Student: The target is a small zinc finger protein, the HVO-2753-like zinc-binding pocket domain-containing protein from the TACK group of archaea. The binder is a nanobody, numbered sequentially along its chain. Here are the starting sequences.
Target: MSKERLVFKLLPVDREVFCTSCGRKVTYERGIVAFKCPNCGEAIIVRCSICRKQANEYVCPNCGFTGP
Starting binder: QVQLQESGGGLVQPGGSLRLSCAASGSISNIYIMGWYRQAPGKQREQVATINIGDNTYYADSVKGRFTISRDNAKNTVYLQMNSLKPEDTAVYYCNAKIYKSLYYWEQSWGQGTQVTVSS

Backbone model:
């Protein structure tokens, strides 16, 4: 339960959300995805619509795993 | 803790250029995203440009094609090259760093700000 707070929470009004791939502020934006790092499970990856469309890489801030 | 020191602001004519620098010190190995924000009097602070550890960048629409963010890892410094400056670029520019702490928490550090004034 507590590990999933950020992944499935809607964007709270008192917290900003940023794209892990590019740093763009995506608070209240549609078309974003969020998921736990598939390698370590200990970081939330957020990808904005632009980075999803362009297949830009993300680097897990916890373990360094690189994807898509 | 991360400390950020901005430099390079000043007064410049329309069409001119400035290069802002932001040197990071302290516990810098955990910095994941660095970037520049700006705030003009009476306006909300806005994101200008960011760069993540993988060198992916973002630019606000108002500065695309005129501003370039870059990083020198050897100096732990991020730069904002600002070309073709306009009066509407007048603002205090702030450096920001985002540090990953845990699944639910990112820490931010802010610089003190550097004034950029574009005026004839």
């Amino acid at each position: 339960m507590s590990k999933e707070r950020l992944v499935f929470k809607l964007l709270p009004v008192d917290r900003e959300v940023f794209c892990t791939s590019c740093g763009r502020k995506v608070t209240y934006e549609r078309g974003i995805v969020a998921f736990k790092c598939p390698n370590c499970g200990e970081a939330i990856i957020v990808r904005c619509s632009i980075c999803r469309k362009q297949a830009n890489e993300y680097v897990c801030p916890n373990c360094g795993f690189t994807g898509p | 803790q991360v400390q950020l020191q901005e430099s390079g602001g000043g007064l410049v004519q329309p069409g001119g250029s400035l290069r802002l620098s932001c040197a990071a010190s302290g516990s810098i190995s955990n910095i994941y995203i660095m970037g520049w924000y700006r705030q003009a009097p009476g306006k909300q602070r806005e994101q200008v440009a960011t760069i993540n550890i993988g060198d992916n960048t973002y630019y606000a629409d108002s500065v695309k094609g005129r501003f370039t963010i870059s990083r020198d890892n050897a100096k732990n410094t991020v730069y904002l090259q600002m070309n073709s400056l306009k009066p509407e670029d007048t603002a205090v520019y702030y450096c920001n760093a985002k540090i990953y702490k845990s699944l639910y928490y990112w820490e931010q550090s802010w610089g003190q700000g550097t004034q950029v004034t574009v005026s004839s």
Where does the binder sit?

Tutor: Mostly on loops of the target. In CDR1, the binder's Tyr32 lies against target Thr20, Val59 and Pro61, and Ile33 touches Gly23. In CDR2, Thr50, Asn52 and Asn56 hydrogen-bond through their side chains to target backbone between Thr20 and Cys22, with Asn56 also reaching Glu57, while Tyr58 covers Cys22 and Arg24. In CDR3, Tyr100 and Leu103 meet the stretch from Glu42 to Ile44, and Trp106 rests on Pro61. Everything here, structures and binding outcomes alike, is computed rather than measured.

Student: Take CDR3 first. What does lysine in place of Tyr100 do?

Tutor: The replacement is predicted to be deleterious, so the starting design stays the best design so far. Tyr100 hydrogen-bonds through its side chain to the backbone of target Glu42 and lies against Ala43, Pro61 and Asn62. With lysine, the model gives no reliable placement, so the new contacts can't be read. A likely reason is the loss of the aromatic ring, which a flexible charged chain doesn't replace, even near acidic Glu42.

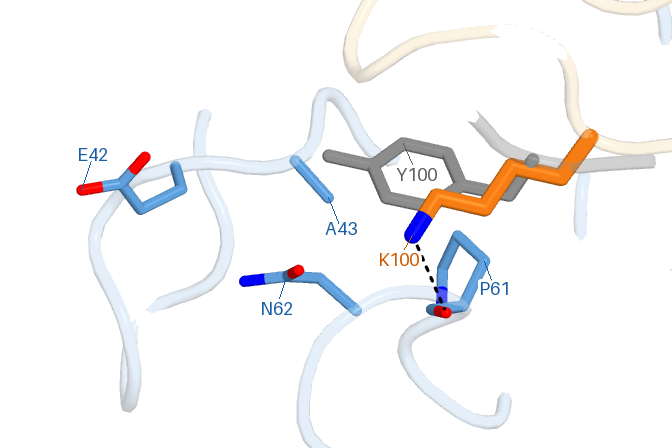
Lysine in place of the binder's Tyr100 (old side chain gray, new one orange), with target residues Glu42, Ala43, Pro61 and Asn62 in blue. Only one of the repeated predictions is pictured each time, with dashes for its possible hydrogen bonds; the text counts only contacts that most of the models share.

Student: Next, phenylalanine in place of Tyr105, also in CDR3?

Tutor: This variant ranks better and becomes the best design so far. Tyr105 has no lasting contact with the target, and Phe105 only grazes target Arg15. The clearer gains are nearby: Tyr100 now also rests on Glu42, and Leu103 reaches Lys36 and pairs backbone to backbone with Glu42. Perhaps dropping an unused hydroxyl helps, but the direct contact is too slight to prove it.

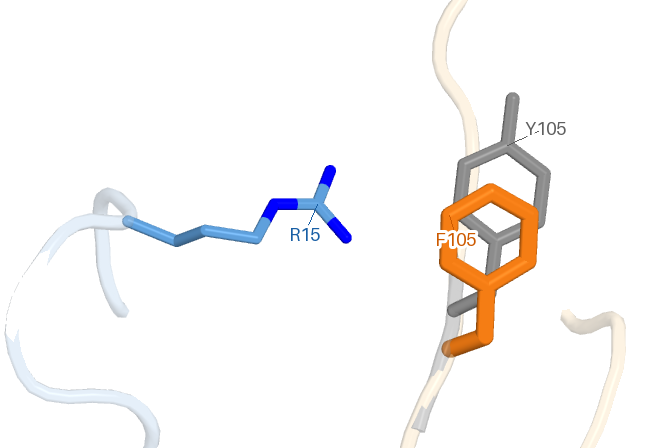
Phenylalanine in place of the binder's Tyr105, beside target Arg15.

Student: Building on that, suppose three replacements come together: phenylalanine in place of Thr50, tyrosine in place of Asn56 and phenylalanine in place of Tyr100.

Tutor: The variant is predicted to be strongly deleterious, and the best design so far is unchanged. Thr50 and Asn56 both make side-chain hydrogen bonds to target backbone, at Cys22 and Glu57, and Tyr100 makes one at Glu42. Phenylalanine can't make such a bond at 50 or 100, which may contribute. The complex isn't placed reliably, though, and the three effects can't be separated.

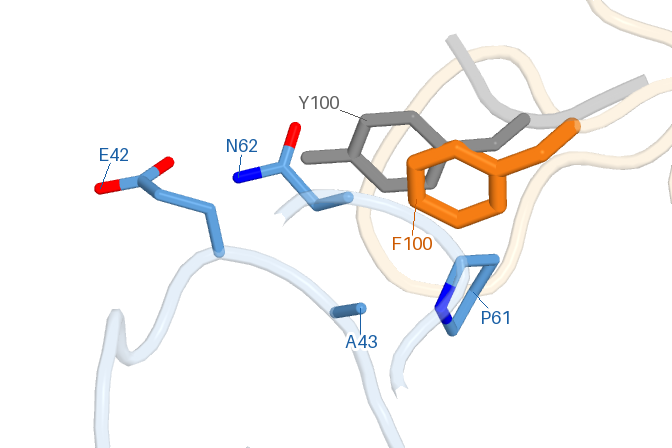
Phenylalanine in place of the binder's Tyr100, with target residues Glu42, Ala43, Pro61 and Asn62.

Student: What about arginine in place of Gly54 in CDR2, together with isoleucine in place of Leu103?

Tutor: The pair is predicted to be neutral, so neither replacement is carried forward. Arg54 gains a salt bridge with target Glu57 and covers Val59, which Gly54 only brushes. Ile103 keeps Leu103's packing against Lys36, Glu42, Ala43 and Ile44 but loses the backbone pairing with Glu42. Elsewhere, Trp106 gives up its contacts with Arg15. Gains and losses may offset each other.

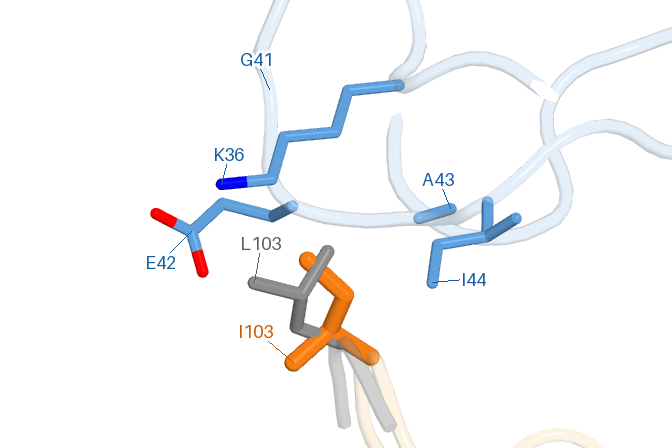
Isoleucine in place of the binder's Leu103, near target residues Lys36, Gly41, Glu42, Ala43 and Ile44.

Student: And glycine in place of both Tyr100 and Ser102?

Tutor: By the score this variant is far inferior, and the best design so far holds. Ser102 only grazes Glu42, whereas Tyr100 has its hydrogen bond and broad packing there. Glycine has no side chain to supply either, a plausible cause, though the pair is untested separately and the model finds no dependable pose.

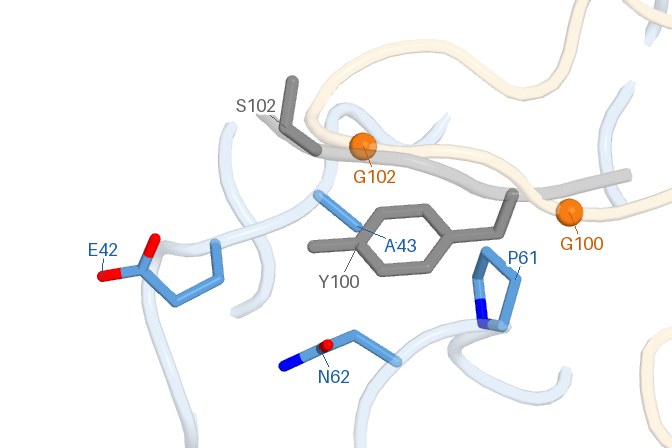
Glycine in place of the binder's Tyr100 and Ser102, with target residues Glu42, Ala43, Pro61 and Asn62.

Student: Back in CDR2, how does arginine in place of Tyr58 fare?

Tutor: It ranks far worse, and nothing is carried forward. Tyr58 lies over target Cys22 and Arg24; the arginine variant has no trustworthy pose. Since this is a single replacement, the loss belongs to it. Placing a positive charge close to Arg24, which is also positive, probably hurts.

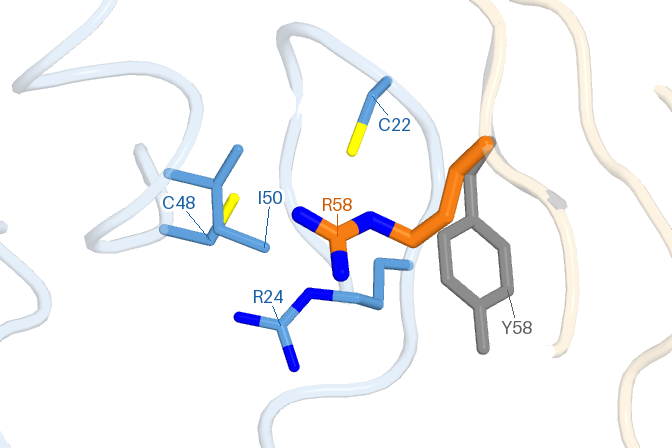
Arginine in place of the binder's Tyr58, laid onto the earlier design's pose, with target residues Cys22, Arg24, Cys48 and Ile50.

Student: Now a small change in CDR1: valine in place of Ile33.

Tutor: The replacement is predicted to be deleterious, so Ile33 stays. Both side chains rest against target Gly23, so the contact list doesn't show what is lost. Valine is smaller, and it may simply fill the space less well.

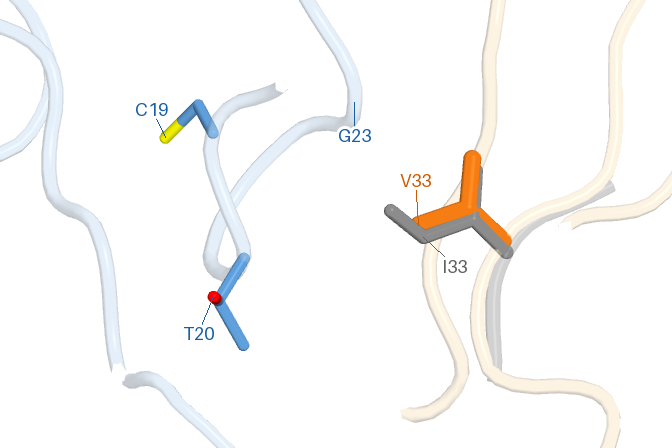
Valine in place of the binder's Ile33, with target residues Cys19, Thr20 and Gly23.

Student: What if asparagine replaces Tyr32, aspartate replaces Asn52 and threonine replaces Asn56?

Tutor: This triple variant ranks far worse, leaving the best design so far as it was. Tyr32 rests on target Pro61, Asn52 hydrogen-bonds to the backbone of Thr20 and Ser21, and Asn56 does so with Glu57. No reliable pose replaces that arrangement. Asparagine lacks the ring that suits Pro61, one possible factor among three that can't be untangled.

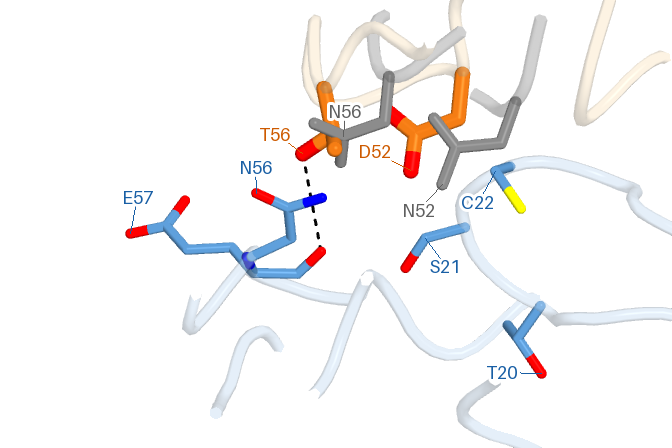
Threonine in place of the binder's Asn56 and aspartate in place of its Asn52, near target residues Thr20, Ser21, Cys22, Asn56 and Glu57.

Student: Try arginine in place of Gly54 again, now with threonine in place of Trp106 and glutamate in place of Gln108.

Tutor: The variant is predicted to be highly beneficial, and all three replacements enter the best design so far. Arg54 forms a salt bridge with target Glu57 and covers Val59 and Thr66. Trp106 gives up its packing on Arg15 and Phe18 and its own backbone's hydrogen bond to Arg15; Thr106 merely grazes Phe18, while Glu108 now rests on it. The whole pose shifts, and Tyr58 gains contact with Ser21 and the target's Asn56. Opposite charges at Arg54 and Glu57 are an attractive explanation, but the credit can't be divided.

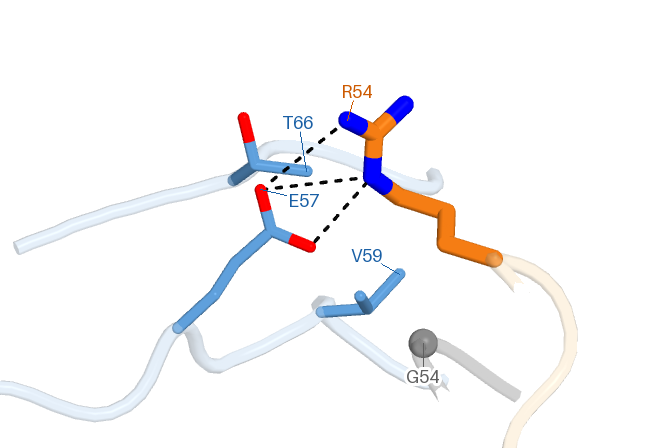
Arginine in place of the binder's Gly54, with target residues Glu57, Val59 and Thr66.

Student: From this new base, does threonine in place of Ile28 matter?

Tutor: It is predicted to be neutral, and Ile28 is kept. Neither side chain has a lasting contact with the target, which fits a position outside the interface.

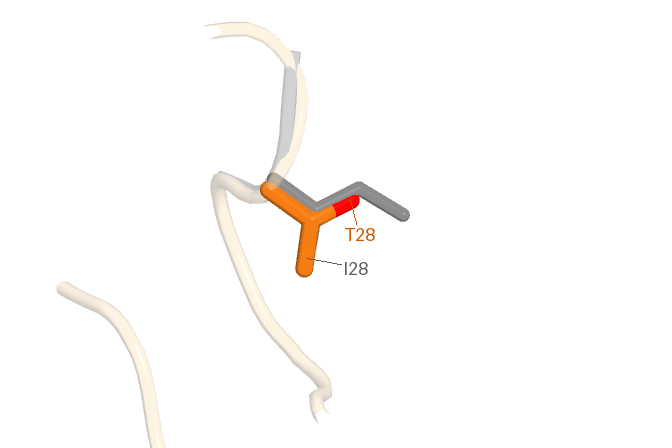
Threonine in place of the binder's Ile28, with no target residue close enough to be drawn.

Student: Consider alanine in place of Arg54, isoleucine in place of Leu103 and tyrosine in place of Phe105.

Tutor: Together they rank worse, so the best design so far remains. Ala54 loses the salt bridge with target Glu57 and most of the packing, keeping only a light touch on Val59. Ile103 and Tyr105 retain the contacts of the residues they replace. Losing the charge at 54 is the most visible change, though the set doesn't isolate it.

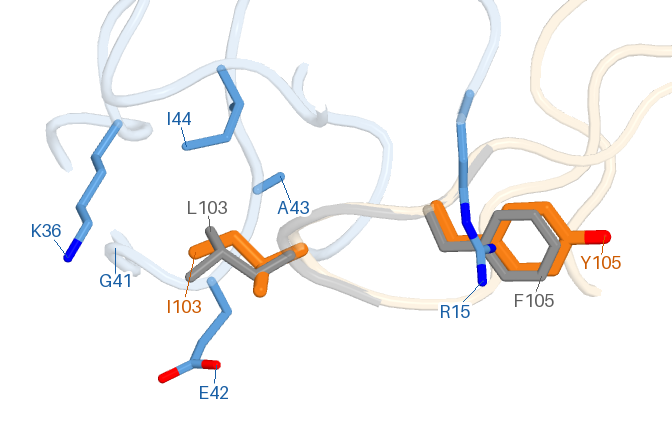
Isoleucine in place of the binder's Leu103 and tyrosine in place of its Phe105, with target residues Arg15, Lys36, Gly41, Glu42, Ala43 and Ile44.

Student: How about glutamate in place of Tyr104 with aspartate in place of Glu108?

Tutor: By the score the pair is far inferior, and neither is kept. Tyr104 packs against target Ile44; Glu104 loses that and only its backbone bonds to Arg15. Asp108 no longer reaches Phe18, and Arg54 loses its packing on Glu57 and Thr66. A charged side chain is a poor match for greasy Ile44, which may be part of the problem.

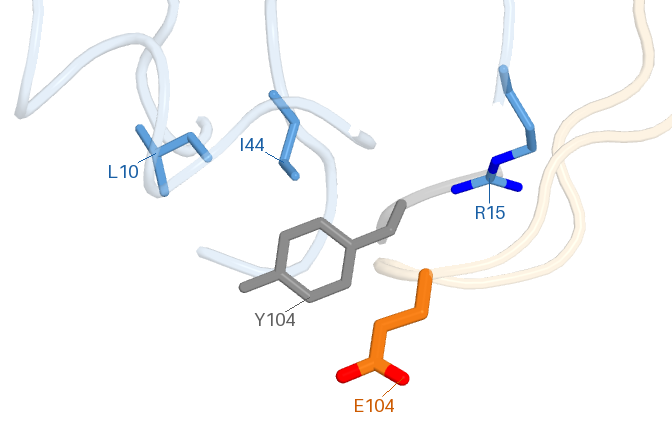
Glutamate in place of the binder's Tyr104, near target residues Leu10, Arg15 and Ile44.

Student: What about leucine in place of Tyr32 and isoleucine in place of Tyr100?

Tutor: The variant is predicted to be strongly deleterious; both tyrosines stay. Tyr32 rests on target Pro61, and Tyr100 combines its hydrogen bond to Glu42's backbone with packing on Ala43, Pro61 and Asn62. Two aromatic rings vanish at once, a likely cost, but the pose is unreliable and the shares are unknown.

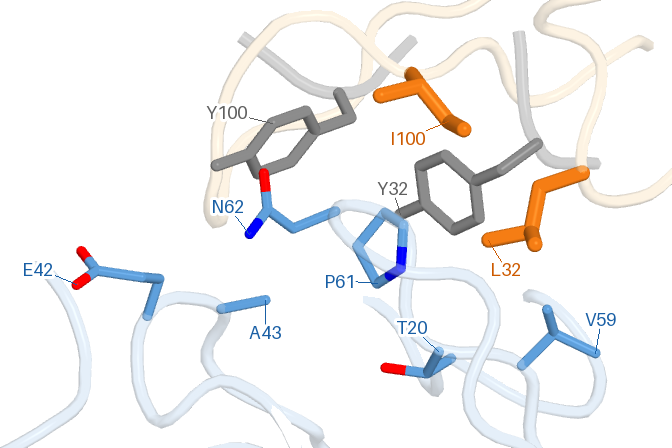
Isoleucine in place of the binder's Tyr100 and leucine in place of its Tyr32, with target residues Thr20, Glu42, Ala43, Val59, Pro61 and Asn62.

Student: Then leucine in place of Ile33, histidine in place of Tyr100 and tyrosine in place of Thr106?

Tutor: This one ranks worse, and the best design so far is unchanged. His100 reproduces all of Tyr100's listed contacts, Leu33 still only skims the loop around Cys22, and Tyr106 even gains a side-chain hydrogen bond to the backbone of target Ile44. One visible drawback is that Glu108 comes close to target Glu16, where like charges repel. Beyond that, the contacts don't explain the result.

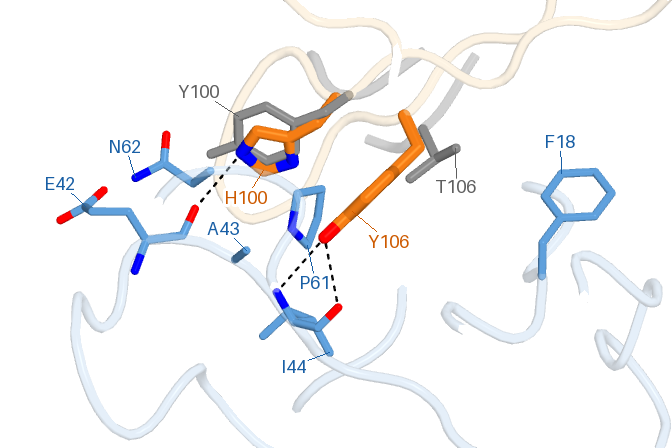
Histidine in place of the binder's Tyr100 and tyrosine in place of its Thr106, with target residues Phe18, Glu42, Ala43, Ile44, Pro61 and Asn62.

Student: And phenylalanine in place of Tyr32 with isoleucine in place of Leu103?

Tutor: The pair is predicted to be beneficial, and both replacements join the best design so far. Phe32 still rests on target Pro61, and Ile103 still covers Glu42, Ala43 and Ile44. Tyr104 additionally meets Pro12. Phe32 keeps the ring while shedding a polar hydroxyl, which may suit Pro61, but the gain can't be assigned to either replacement.

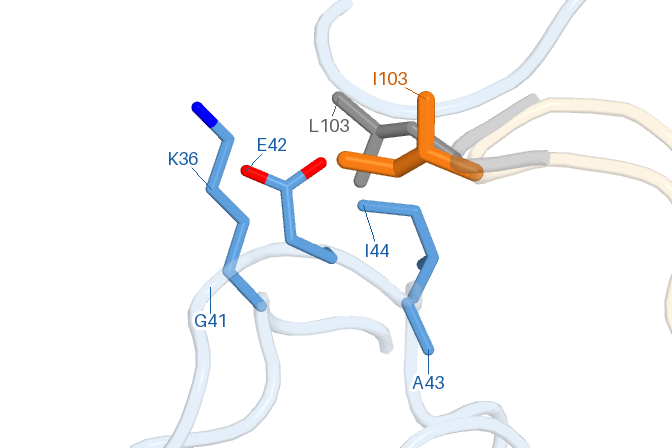
Isoleucine in place of the binder's Leu103, with target residues Lys36, Gly41, Glu42, Ala43 and Ile44.

Student: Starting from there, consider glycine in place of Thr50 and tyrosine in place of Phe105.

Tutor: The variant ranks far worse, so neither is adopted. Gly50 has no side chain to hydrogen-bond to the backbone of target Cys22, a probable loss. Tyr105 still rests on Arg15 as Phe105 does. Nearby, Gln47 loses a bond to Arg24's backbone and Arg54 its packing on Glu57.

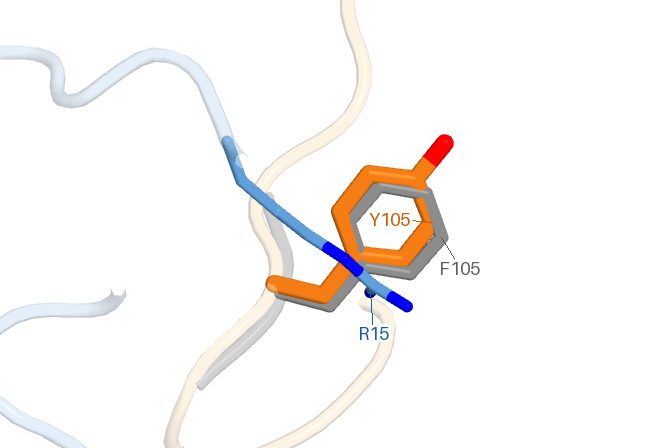
Tyrosine in place of the binder's Phe105, beside target Arg15.

Student: Finally, lysine in place of Asn56 and glutamine in place of Tyr58?

Tutor: Together they are predicted to be deleterious, and the best design so far stands. Lys56 still lies against target Glu57. Gln58 keeps Cys22 and bonds to the target's Asn56, but loses Tyr58's packing on Ser21 and its hydrogen bond to Glu57's backbone. Gln47 and Thr50 also lose backbone bonds. The missing ring at 58 is a reasonable suspect, not an isolated cause.

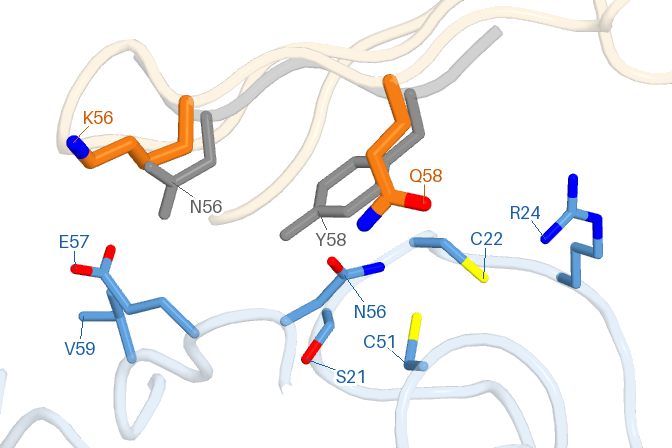
Glutamine in place of the binder's Tyr58 and lysine in place of its Asn56, with target residues Ser21, Cys22, Arg24, Cys51, Asn56, Glu57 and Val59.

Student: So which design finishes on top?

Tutor: The one with Phe32 and Ile103, which also carries Arg54, Phe105, Thr106 and Glu108. It is predicted to be far superior to the starting design.
Final binder: QVQLQESGGGLVQPGGSLRLSCAASGSISNIFIMGWYRQAPGKQREQVATINIRDNTYYADSVKGRFTISRDNAKNTVYLQMNSLKPEDTAVYYCNAKIYKSIYFTEESWGQGTQVTVSS

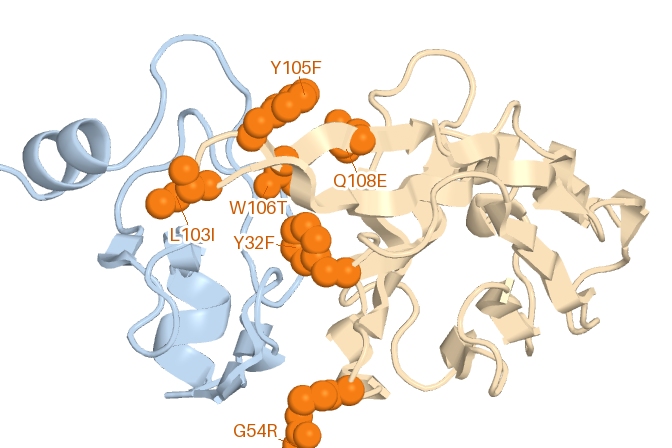
The whole final complex, target pale blue and binder pale orange, with the side chains that differ from the start as orange spheres.

Student: What does this target want from a binder?

Tutor: The predictions favor tyrosine at 100, where a ring and a hydrogen bond meet the Glu42 to Asn62 surface. Lysine alone ranks worse there, and every other substitute tried sits in a losing combination. Tyrosine is also favored at 58, over Cys22 and Arg24; arginine alone is strongly disfavored.

At 50, a small side chain that can hydrogen-bond to Cys22's backbone looks best, since both variants without one lose, though always with other changes. Keep isoleucine at 33, because even valine costs something. An aromatic residue at 32 suits Pro61, and a greasy one at 103 suits Ala43 and Ile44; leucine and isoleucine both serve there.

Arginine at 54 is well placed to pair with acidic Glu57, though its benefit is never isolated. Phenylalanine at 105 is favored over tyrosine in a direct swap. Tyrosine at 104 and glutamate at 108 appear in the best design, but their individual value is less certain. Position 28 seems indifferent.

Avoid positive charge beside Arg24, avoid trading the key rings for flexible or tiny side chains, and be wary of removing side chains that bond to the loop backbone around Cys22.